Biochemist: The target is the molybdopterin synthase sulfur carrier subunit from Gammaproteobacteria: MIKVLFFGRLGDIAGAEERKVSVPEQVRTVDDLRQLLGEDGEALAKALNEPQVMVAVNQDLVEWDHVFEDEDEVAFLPPVTGG

The starting binder is an antibody Fv: VH: QVQLVQSGAEVKKPGASVKVSCKASGYIFTRYFISWVRQAPGQGLEWMGVIVGKIVLHYAQKLQGRVTMTTDTSTSTAYMELRSLRSDDTAVYYCARDTGYAFDVWGQGTTVTVSS VL: DIQMTQSPSSLSASVGDRVTITCRASEDISDYLSWYQQKPGKAPKLLIYAADKLQTGVPSRFSGSGSGTDFTLTISSLQPEDFATYYCQQDKSPITFGQGTKLEIK

Co-folded model of the target and the binder:
Amino acid sequence: MIKVLFFGRLGDIAGAEERKVSVPEQVRTVDDLRQLLGEDGEALAKALNEPQVMVAVNQDLVEWDHVFEDEDEVAFLPPVTGG
Amino acid sequence: QVQLVQSGAEVKKPGASVKVSCKASGYIFTRYFISWVRQAPGQGLEWMGVIVGKIVLHYAQKLQGRVTMTTDTSTSTAYMELRSLRSDDTAVYYCARDTGYAFDVWGQGTTVTVSS
Amino acid sequence: DIQMTQSPSSLSASVGDRVTITCRASEDISDYLSWYQQKPGKAPKLLIYAADKLQTGVPSRFSGSGSGTDFTLTISSLQPEDFATYYCQQDKSPITFGQGTKLEIK
Repeated sequence: MIKVLFFGRLGDIAGAEERKVSVPEQVRTVDDLRQLLGEDGEALAKALNEPQVMVAVNQDLVEWDHVFEDEDEVAFLPPVTGG
Repeated sequence: QVQLVQSGAEVKKPGASVKVSCKASGYIFTRYFISWVRQAPGQGLEWMGVIVGKIVLHYAQKLQGRVTMTTDTSTSTAYMELRSLRSDDTAVYYCARDTGYAFDVWGQGTTVTVSS
Repeated sequence: DIQMTQSPSSLSASVGDRVTITCRASEDISDYLSWYQQKPGKAPKLLIYAADKLQTGVPSRFSGSGSGTDFTLTISSLQPEDFATYYCQQDKSPITFGQGTKLEIK
């Protein structure tokens, strides 16, 4: 199980600010997790894939190829600044 | 009861630095953004930047290079440091809890006066 | 940066009047607009978020409207405690505020 946080307006699009997620073994990176979460619907998939969205694991910004571990907290941060 | 309590007033000379603290209570500190906003005497509000946990999301372009925002998550405290102070940095400095929609809770403000 | 222009810069009105303050964005900001009230010597107070949503604890005489570039704050029946300066704020891009509207009670 991992904890997923959706900050700002991402929470409204996701329908929750926080989810607990059981991930399949094939879902290893935060990018894999983003694609898994996007299966909920087109709006969330589009929102999470916007170029300026950032991801953090246990409050540290990471690259999209970062491999997360069980019990991690993964946060998706919306684009708060143009650019 | 969500509260943001800021450190006290500061008087500084040009070229010095100031560090303002903002202690949060009544909510989970790492779940909300903190924005910093300043207001010069008789002037409007100027946004300075935004931080969540240890992550600085943005500094306002006009202050880039002079401002540093940090937090201590163990004490639920945000800090804003402004360096190389000038007389036009004289203002009231606010921290505010930022929901991603708006600033729903504000600190009481910290007056910083920069004078020779 | 997105510029926010408020109108008027100041106005005087009587208790009981309907007051309207406008805010215009230099580009489309959808509903990414909030309104604040600030009394002298105090921190701003959130009134409206997401263009038209009333913040908890704010009197229902305050309302917001608009989308895109043109936004309005309305006070349906002005009260003596509504003497303040009002600011709009956009949060679509790096945050900017309007310059404020000072409301004086006659």

Where do they meet?

Structural biologist: Around the target's Phe7, Arg9 and Asp12, the Gln59 to Leu61 loop, and the tail from Leu77 onward. Binder residues carry VH or VL, numbered sequentially along each chain; the others are the target's. Every structure and every gain, loss or tie here is computed, not measured.

Biochemist: What does the first trial, VH V52A + VH Y101L + VL Y32F, do?

Structural biologist: It ranks far worse than the start, which remains the working design. Originally VH Val52 rests against Phe7, VH Tyr101 hydrogen-bonds to Asp12, and both tyrosines flank Arg9. The variant cannot be placed reliably, so its contacts are unknown.

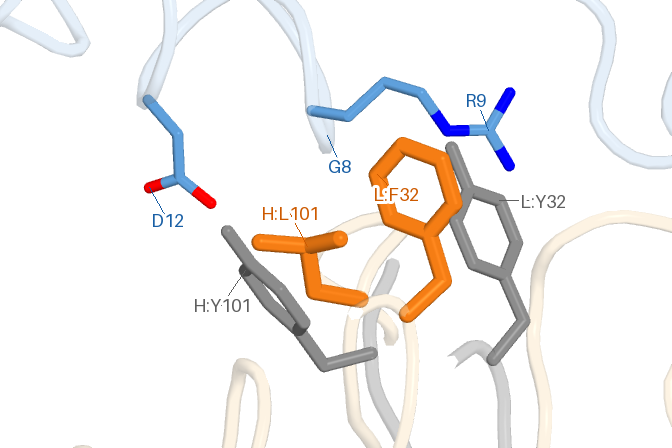
VH Y101L + VL Y32F near Gly8, Arg9 and Asp12, with old side chains gray, new ones orange and target residues blue. Throughout, dashed lines are the polar contacts of just the one model drawn; the text counts only contacts that most of the models share.

Biochemist: And VH K54I + VH H58E?

Structural biologist: The calculation disfavors it. VH residue 54 still grazes Gln59, VH Glu58 meets Thr81 as the histidine does, and VH Phe33 gains Leu77. These contacts don't explain the decline.

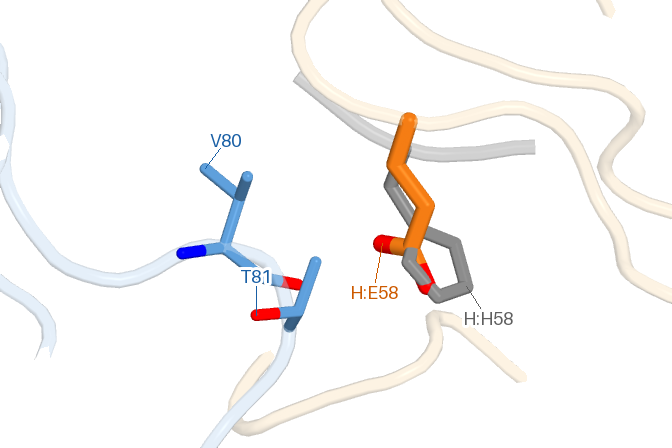
VH H58E beside Val80 and Thr81.

Biochemist: What about VL Y32F + VL D91Q?

Structural biologist: It ranks about level, so we keep the start. VL Phe32 still leans on Arg9, while VL Gln91 gives up the salt bridge to it and only brushes the tail. That bridge and the tyrosine hydroxyl both seem dispensable here.

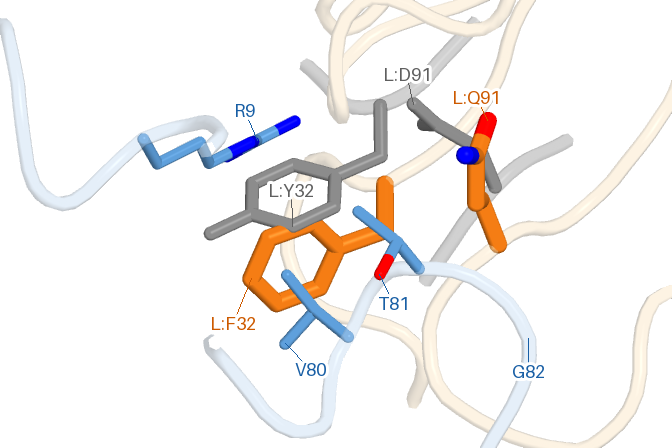
VL D91Q + VL Y32F with Arg9 and Val80 to Gly82.

Biochemist: Next, VH T30Y + VH F33M?

Structural biologist: A much weaker binder is expected. VH Tyr30 reaches Gln59 and hydrogen-bonds to Glu73, but VH Met33 loses the ring's snug contact with Phe7 and Pro78, and VL Asp91 loses its salt bridge. A flexible chain may cover that nonpolar patch poorly.

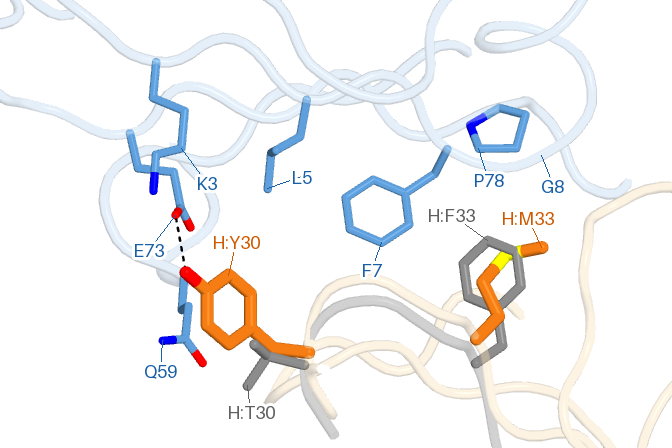
VH T30Y + VH F33M around Phe7, Gln59, Glu73 and Pro78.

Biochemist: How does VH R31H + VH V52T fare?

Structural biologist: It ranks far worse, with no dependable model of the complex. In the working design, VH Arg31 lies against Leu5 and pairs with Glu18, despite the nearby positive Lys3. Histidine is shorter and mostly neutral, and threonine could bring a hydroxyl against Phe7; either might hurt.

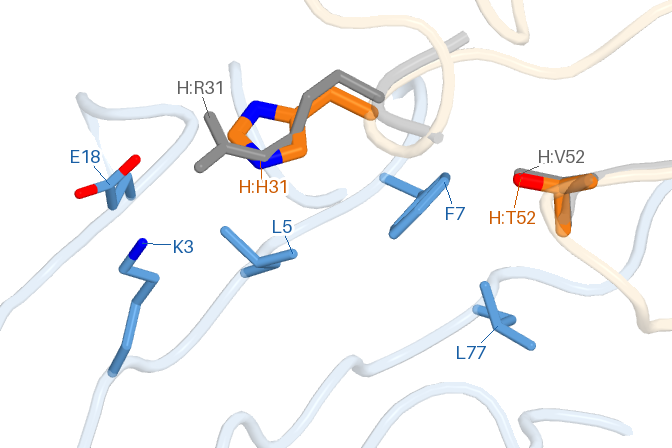
VH R31H + VH V52T near Lys3, Leu5, Phe7 and Glu18.

Biochemist: Then VH I55H + VL S93Q?

Structural biologist: Strongly disfavored by the calculation. VH His55 shifts from Gln59 toward Asp60 and bonds to Leu61's backbone, while VL Gln93, replacing a marginal contact, bonds to Thr81's backbone. However, VH Val52 loses Phe7. The added hydrogen bonds may not repay that nonpolar contact.

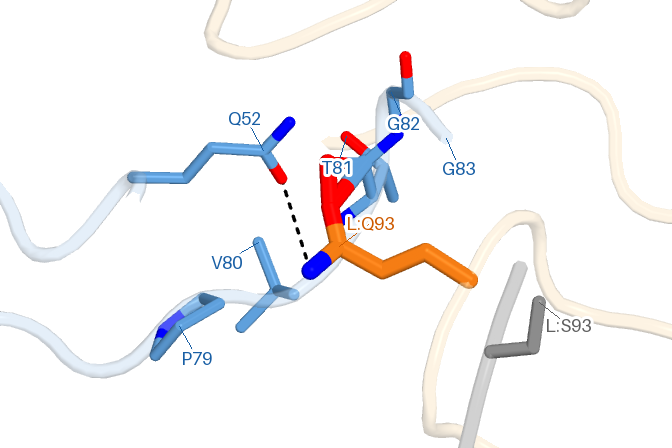
VL S93Q alongside Val80, Thr81 and Gly82.

Biochemist: And VH G53T + VL D31L?

Structural biologist: This ranks far worse. VH Thr53 sits closer against Gln59, VL Leu31 loses a faint contact with Arg9, and VH Leu57 leaves Val80. Replacing glycine might distort CDR-H2, though the contacts hardly explain so large a drop.

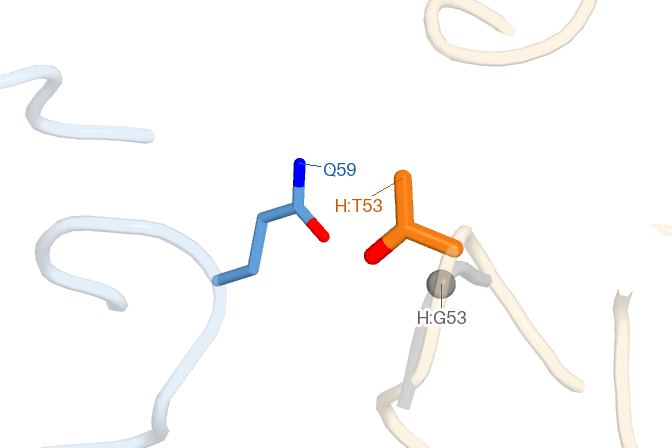
VH G53T next to Gln59.

Biochemist: What happens with VH H58A + VH G100Y?

Structural biologist: It ranks better and becomes the working design. Where glycine only skims the target, VH Tyr100 covers Gly8 and Pro78 and bonds to Pro79's backbone. VH Ala58 keeps Thr81 and adds Val80, VH Leu57 gains Leu77, and VL Ser93 bonds to Thr81's backbone. Filling one gap while making room for the tail could explain it.

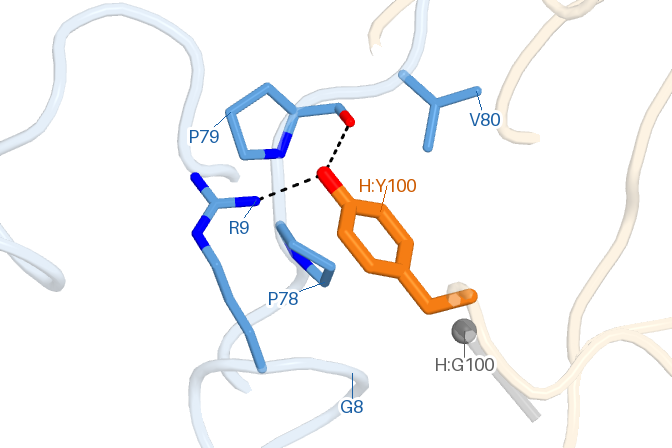
VH G100Y among Gly8, Arg9, Pro78 and Pro79.

Biochemist: From there, VH I55N + VH Y101R + VL Y32D?

Structural biologist: The calculation heavily disfavors it. VH Asn55 bonds to the Gln59 and Leu61 backbone but loses Leu77, and VH Arg101 forfeits the hydrogen bond to Asp12. VL Asp32 gains a salt bridge with Arg9, which apparently cannot compensate.

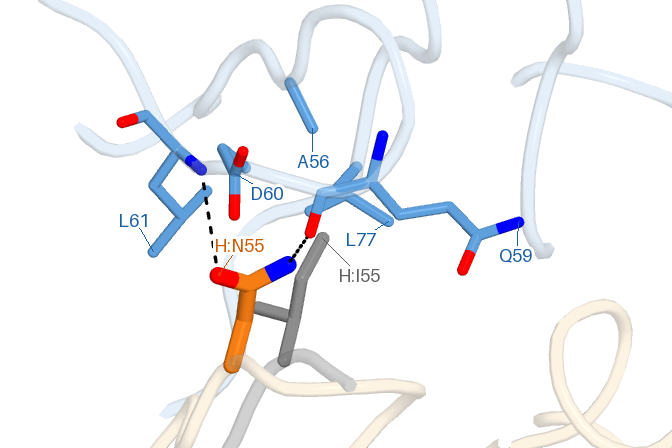
VH I55N near Gln59, Leu61 and Leu77.

Biochemist: What of VH Y100K + VL S93I?

Structural biologist: It is expected to bind more weakly. VH Lys100 forms salt bridges with Asp12 and Glu17 but abandons Pro78 and Pro79. VL Ile93 trades hydrogen bonds to Thr81 for contact with Val80, which VH Leu57 loses. The hold on the tail seems to suffer.

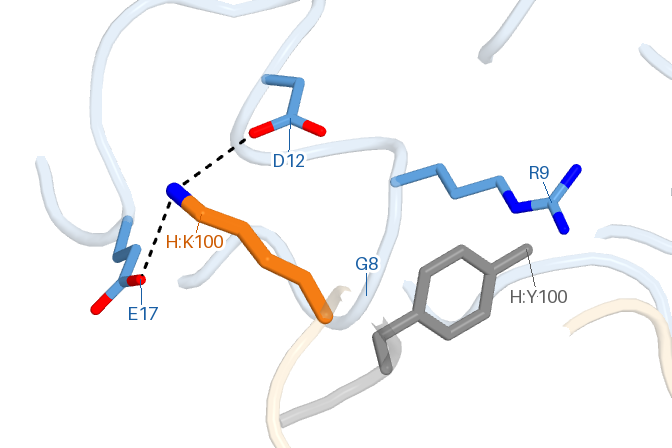
VH Y100K near Gly8, Asp12 and Glu17, with the old binder overlaid on the new pose.

Biochemist: And VH R31N + VL Y32D + VL P94Q?

Structural biologist: That ranks worse. VH Asn31 loses Leu5 and the Glu18 salt bridge, and VL Gln94 lacks proline's contact with Gly82 and Gly83. This time VL Asp32 finds no lasting partner, so placing an acid near Arg9 doesn't guarantee a pair.

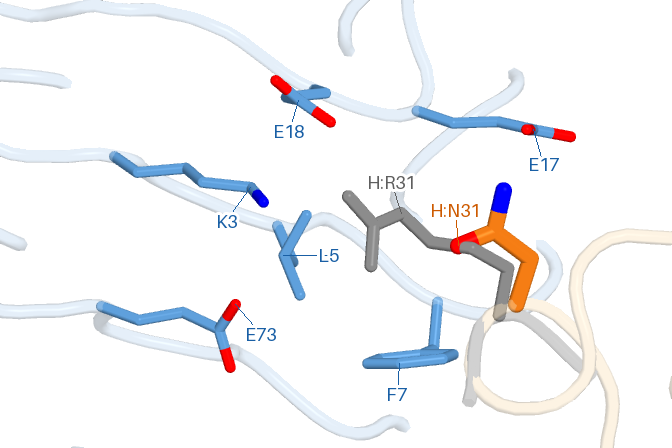
VH R31N with Leu5, Phe7, Glu17 and Glu18.

Biochemist: How about VH F33Y + VH L57F?

Structural biologist: Predicted binding is much weaker. VH Tyr33 keeps Phe7 but swaps Pro78 for Leu77, while VH Phe57 adds Met54 to Leu77 and Val80. The contacts offer no clear cause; the hydroxyl or the extra bulk may fit badly.

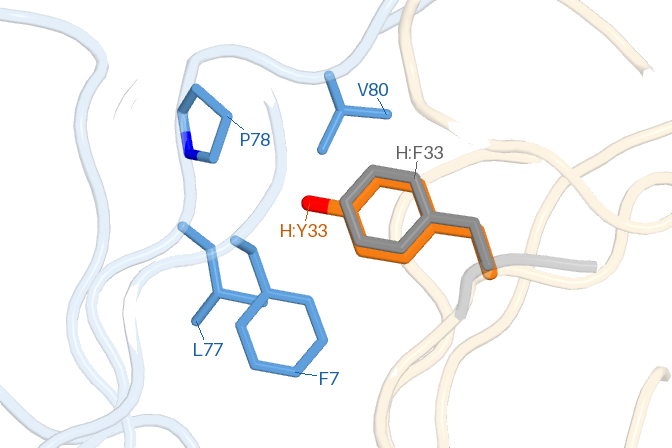
VH F33Y among Phe7, Leu77, Pro78 and Val80.

Biochemist: Next, VH K54N + VH I55V?

Structural biologist: The calculation favors it, making it the working design. Whereas lysine only grazes Gln59, VH Asn54 makes a backbone-to-backbone hydrogen bond with it and also bonds to Asp60. VH Val55 lets go of Gln59 but retains Leu61 and Leu77. Plausibly, this adds polar bonds while preserving the hydrophobic contact.

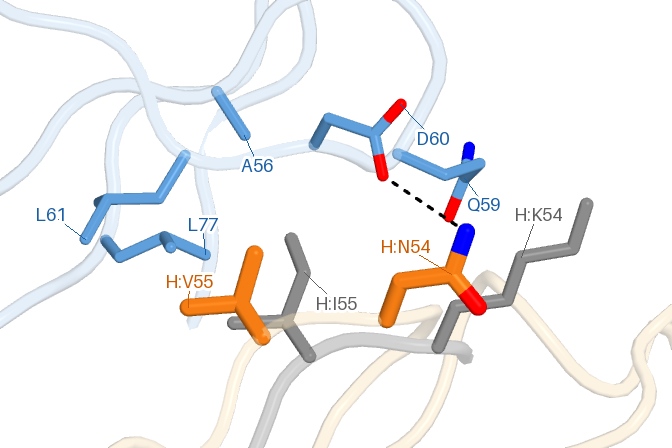
VH I55V + VH K54N beside Gln59, Asp60, Leu61 and Leu77.

Biochemist: Then VH Y59N + VH Y101V?

Structural biologist: It ranks worse. VH Asn59 loses a light touch on Gly82, VH Val101 cannot hydrogen-bond to Asp12, and both VH Ala58 and VL Pro94 slip off Thr81. Either site could contribute.

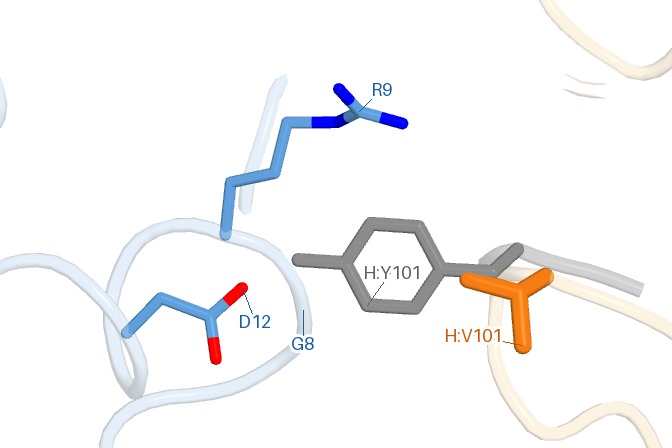
VH Y101V near Gly8, Arg9 and Asp12.

Biochemist: And VH V55I + VH Y100D + VL P94Y?

Structural biologist: A stronger binder is expected, and this becomes the working design. VH Asp100 keeps Gly8 and Pro78 and adds a salt bridge and backbone hydrogen bonds with Arg9. VL Tyr94 trades the terminal glycines for a backbone bond with Val80. The restored VH Ile55 exchanges Leu77 for Gln59, whose backbone bond to VH Asn54 is lost. The grip on Arg9 is an appealing explanation, but no mutation is tested alone.

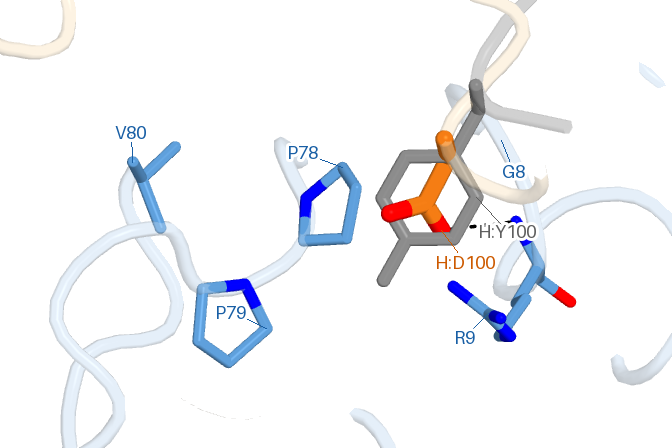
VH Y100D with Gly8, Arg9 and Pro78.

Biochemist: What does VH D100T + VH Y101F do?

Structural biologist: It ranks far worse. VH Thr100 still bonds to Arg9's backbone but loses the salt bridge and Pro78. VH Phe101 stays against Arg9 and Asp12, yet has no hydroxyl to bond with. Shape alone seems insufficient here.

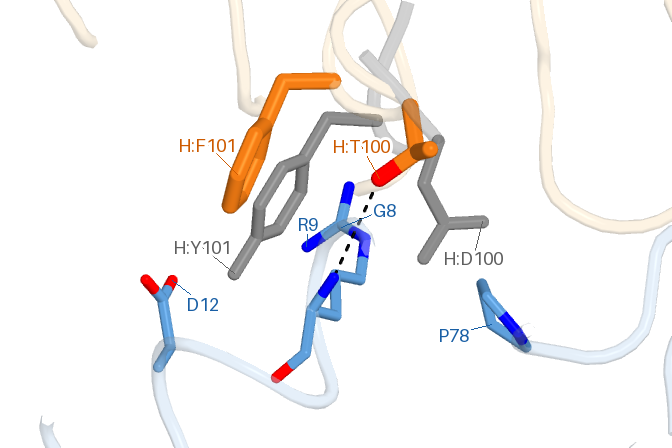
VH D100T + VH Y101F around Gly8, Arg9, Asp12 and Pro78.

Biochemist: What about VH R31P + VH Y101I?

Structural biologist: It is sharply disfavored, and its placement is too uncertain to read contacts. Proline cannot reproduce arginine's salt bridge with Glu18, nor isoleucine the tyrosine's hydrogen bond to Asp12.

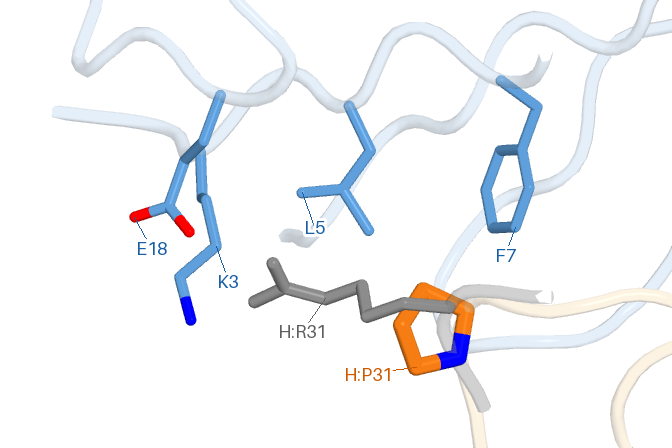
VH R31P near Leu5 and Glu18, with the variant overlaid on the earlier design's pose.

Biochemist: And VH D100G + VL D91E?

Structural biologist: Expected binding is far weaker. VH Gly100 merely brushes Gly8, and VL Glu91, though still acidic, makes no stable contact. Arg9 loses both acidic partners, a likely cause.

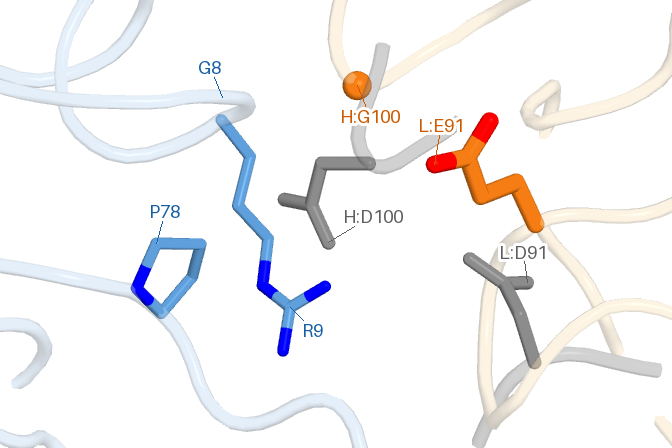
VH D100G + VL D91E near Gly8, Arg9 and Pro78.

Biochemist: Which design is best overall?

Structural biologist: The one carrying VH K54N + VH H58A + VH G100D + VL P94Y. It ranks far better than the start, with a confidently predicted interface: VH: QVQLVQSGAEVKKPGASVKVSCKASGYIFTRYFISWVRQAPGQGLEWMGVIVGNIVLAYAQKLQGRVTMTTDTSTSTAYMELRSLRSDDTAVYYCARDTDYAFDVWGQGTTVTVSS VL: DIQMTQSPSSLSASVGDRVTITCRASEDISDYLSWYQQKPGKAPKLLIYAADKLQTGVPSRFSGSGSGTDFTLTISSLQPEDFATYYCQQDKSYITFGQGTKLEIK

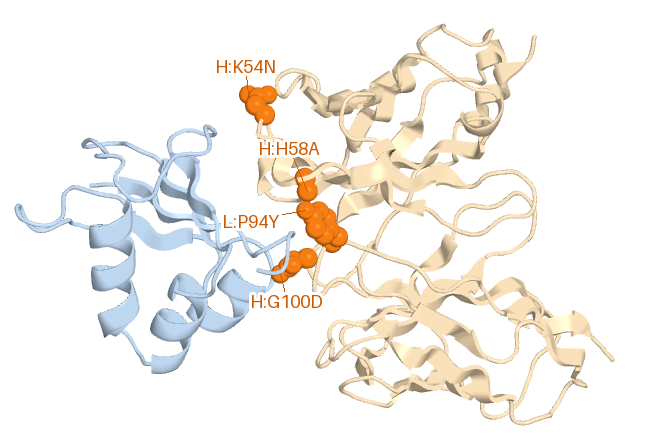
The final complex, with the target pale blue, the binder pale orange and side chains that differ from the start as orange spheres.

Biochemist: So what does this target want?

Structural biologist: The predictions favor an acid at VH 100 for Arg9, supported by VL Asp91 and an aromatic ring at VL 32. They favor VH Tyr101 bonding to Asp12, and VH Arg31 spanning Leu5 to reach Glu18. Nonpolar VH Phe33, Val52, Ile55 and Leu57 cover Phe7, Met54, Leu61 and Leu77 to Val80. The tail appears to suit a small VH 58, with backbone bonds from VL Ser93 and VL Tyr94.

They disfavor designs that replace VH Arg31, Phe33, Val52 or Tyr101, put a polar residue at VH 55, or gain salt bridges while giving up existing contacts. Because mutations always come in groups, these individual preferences remain inferences.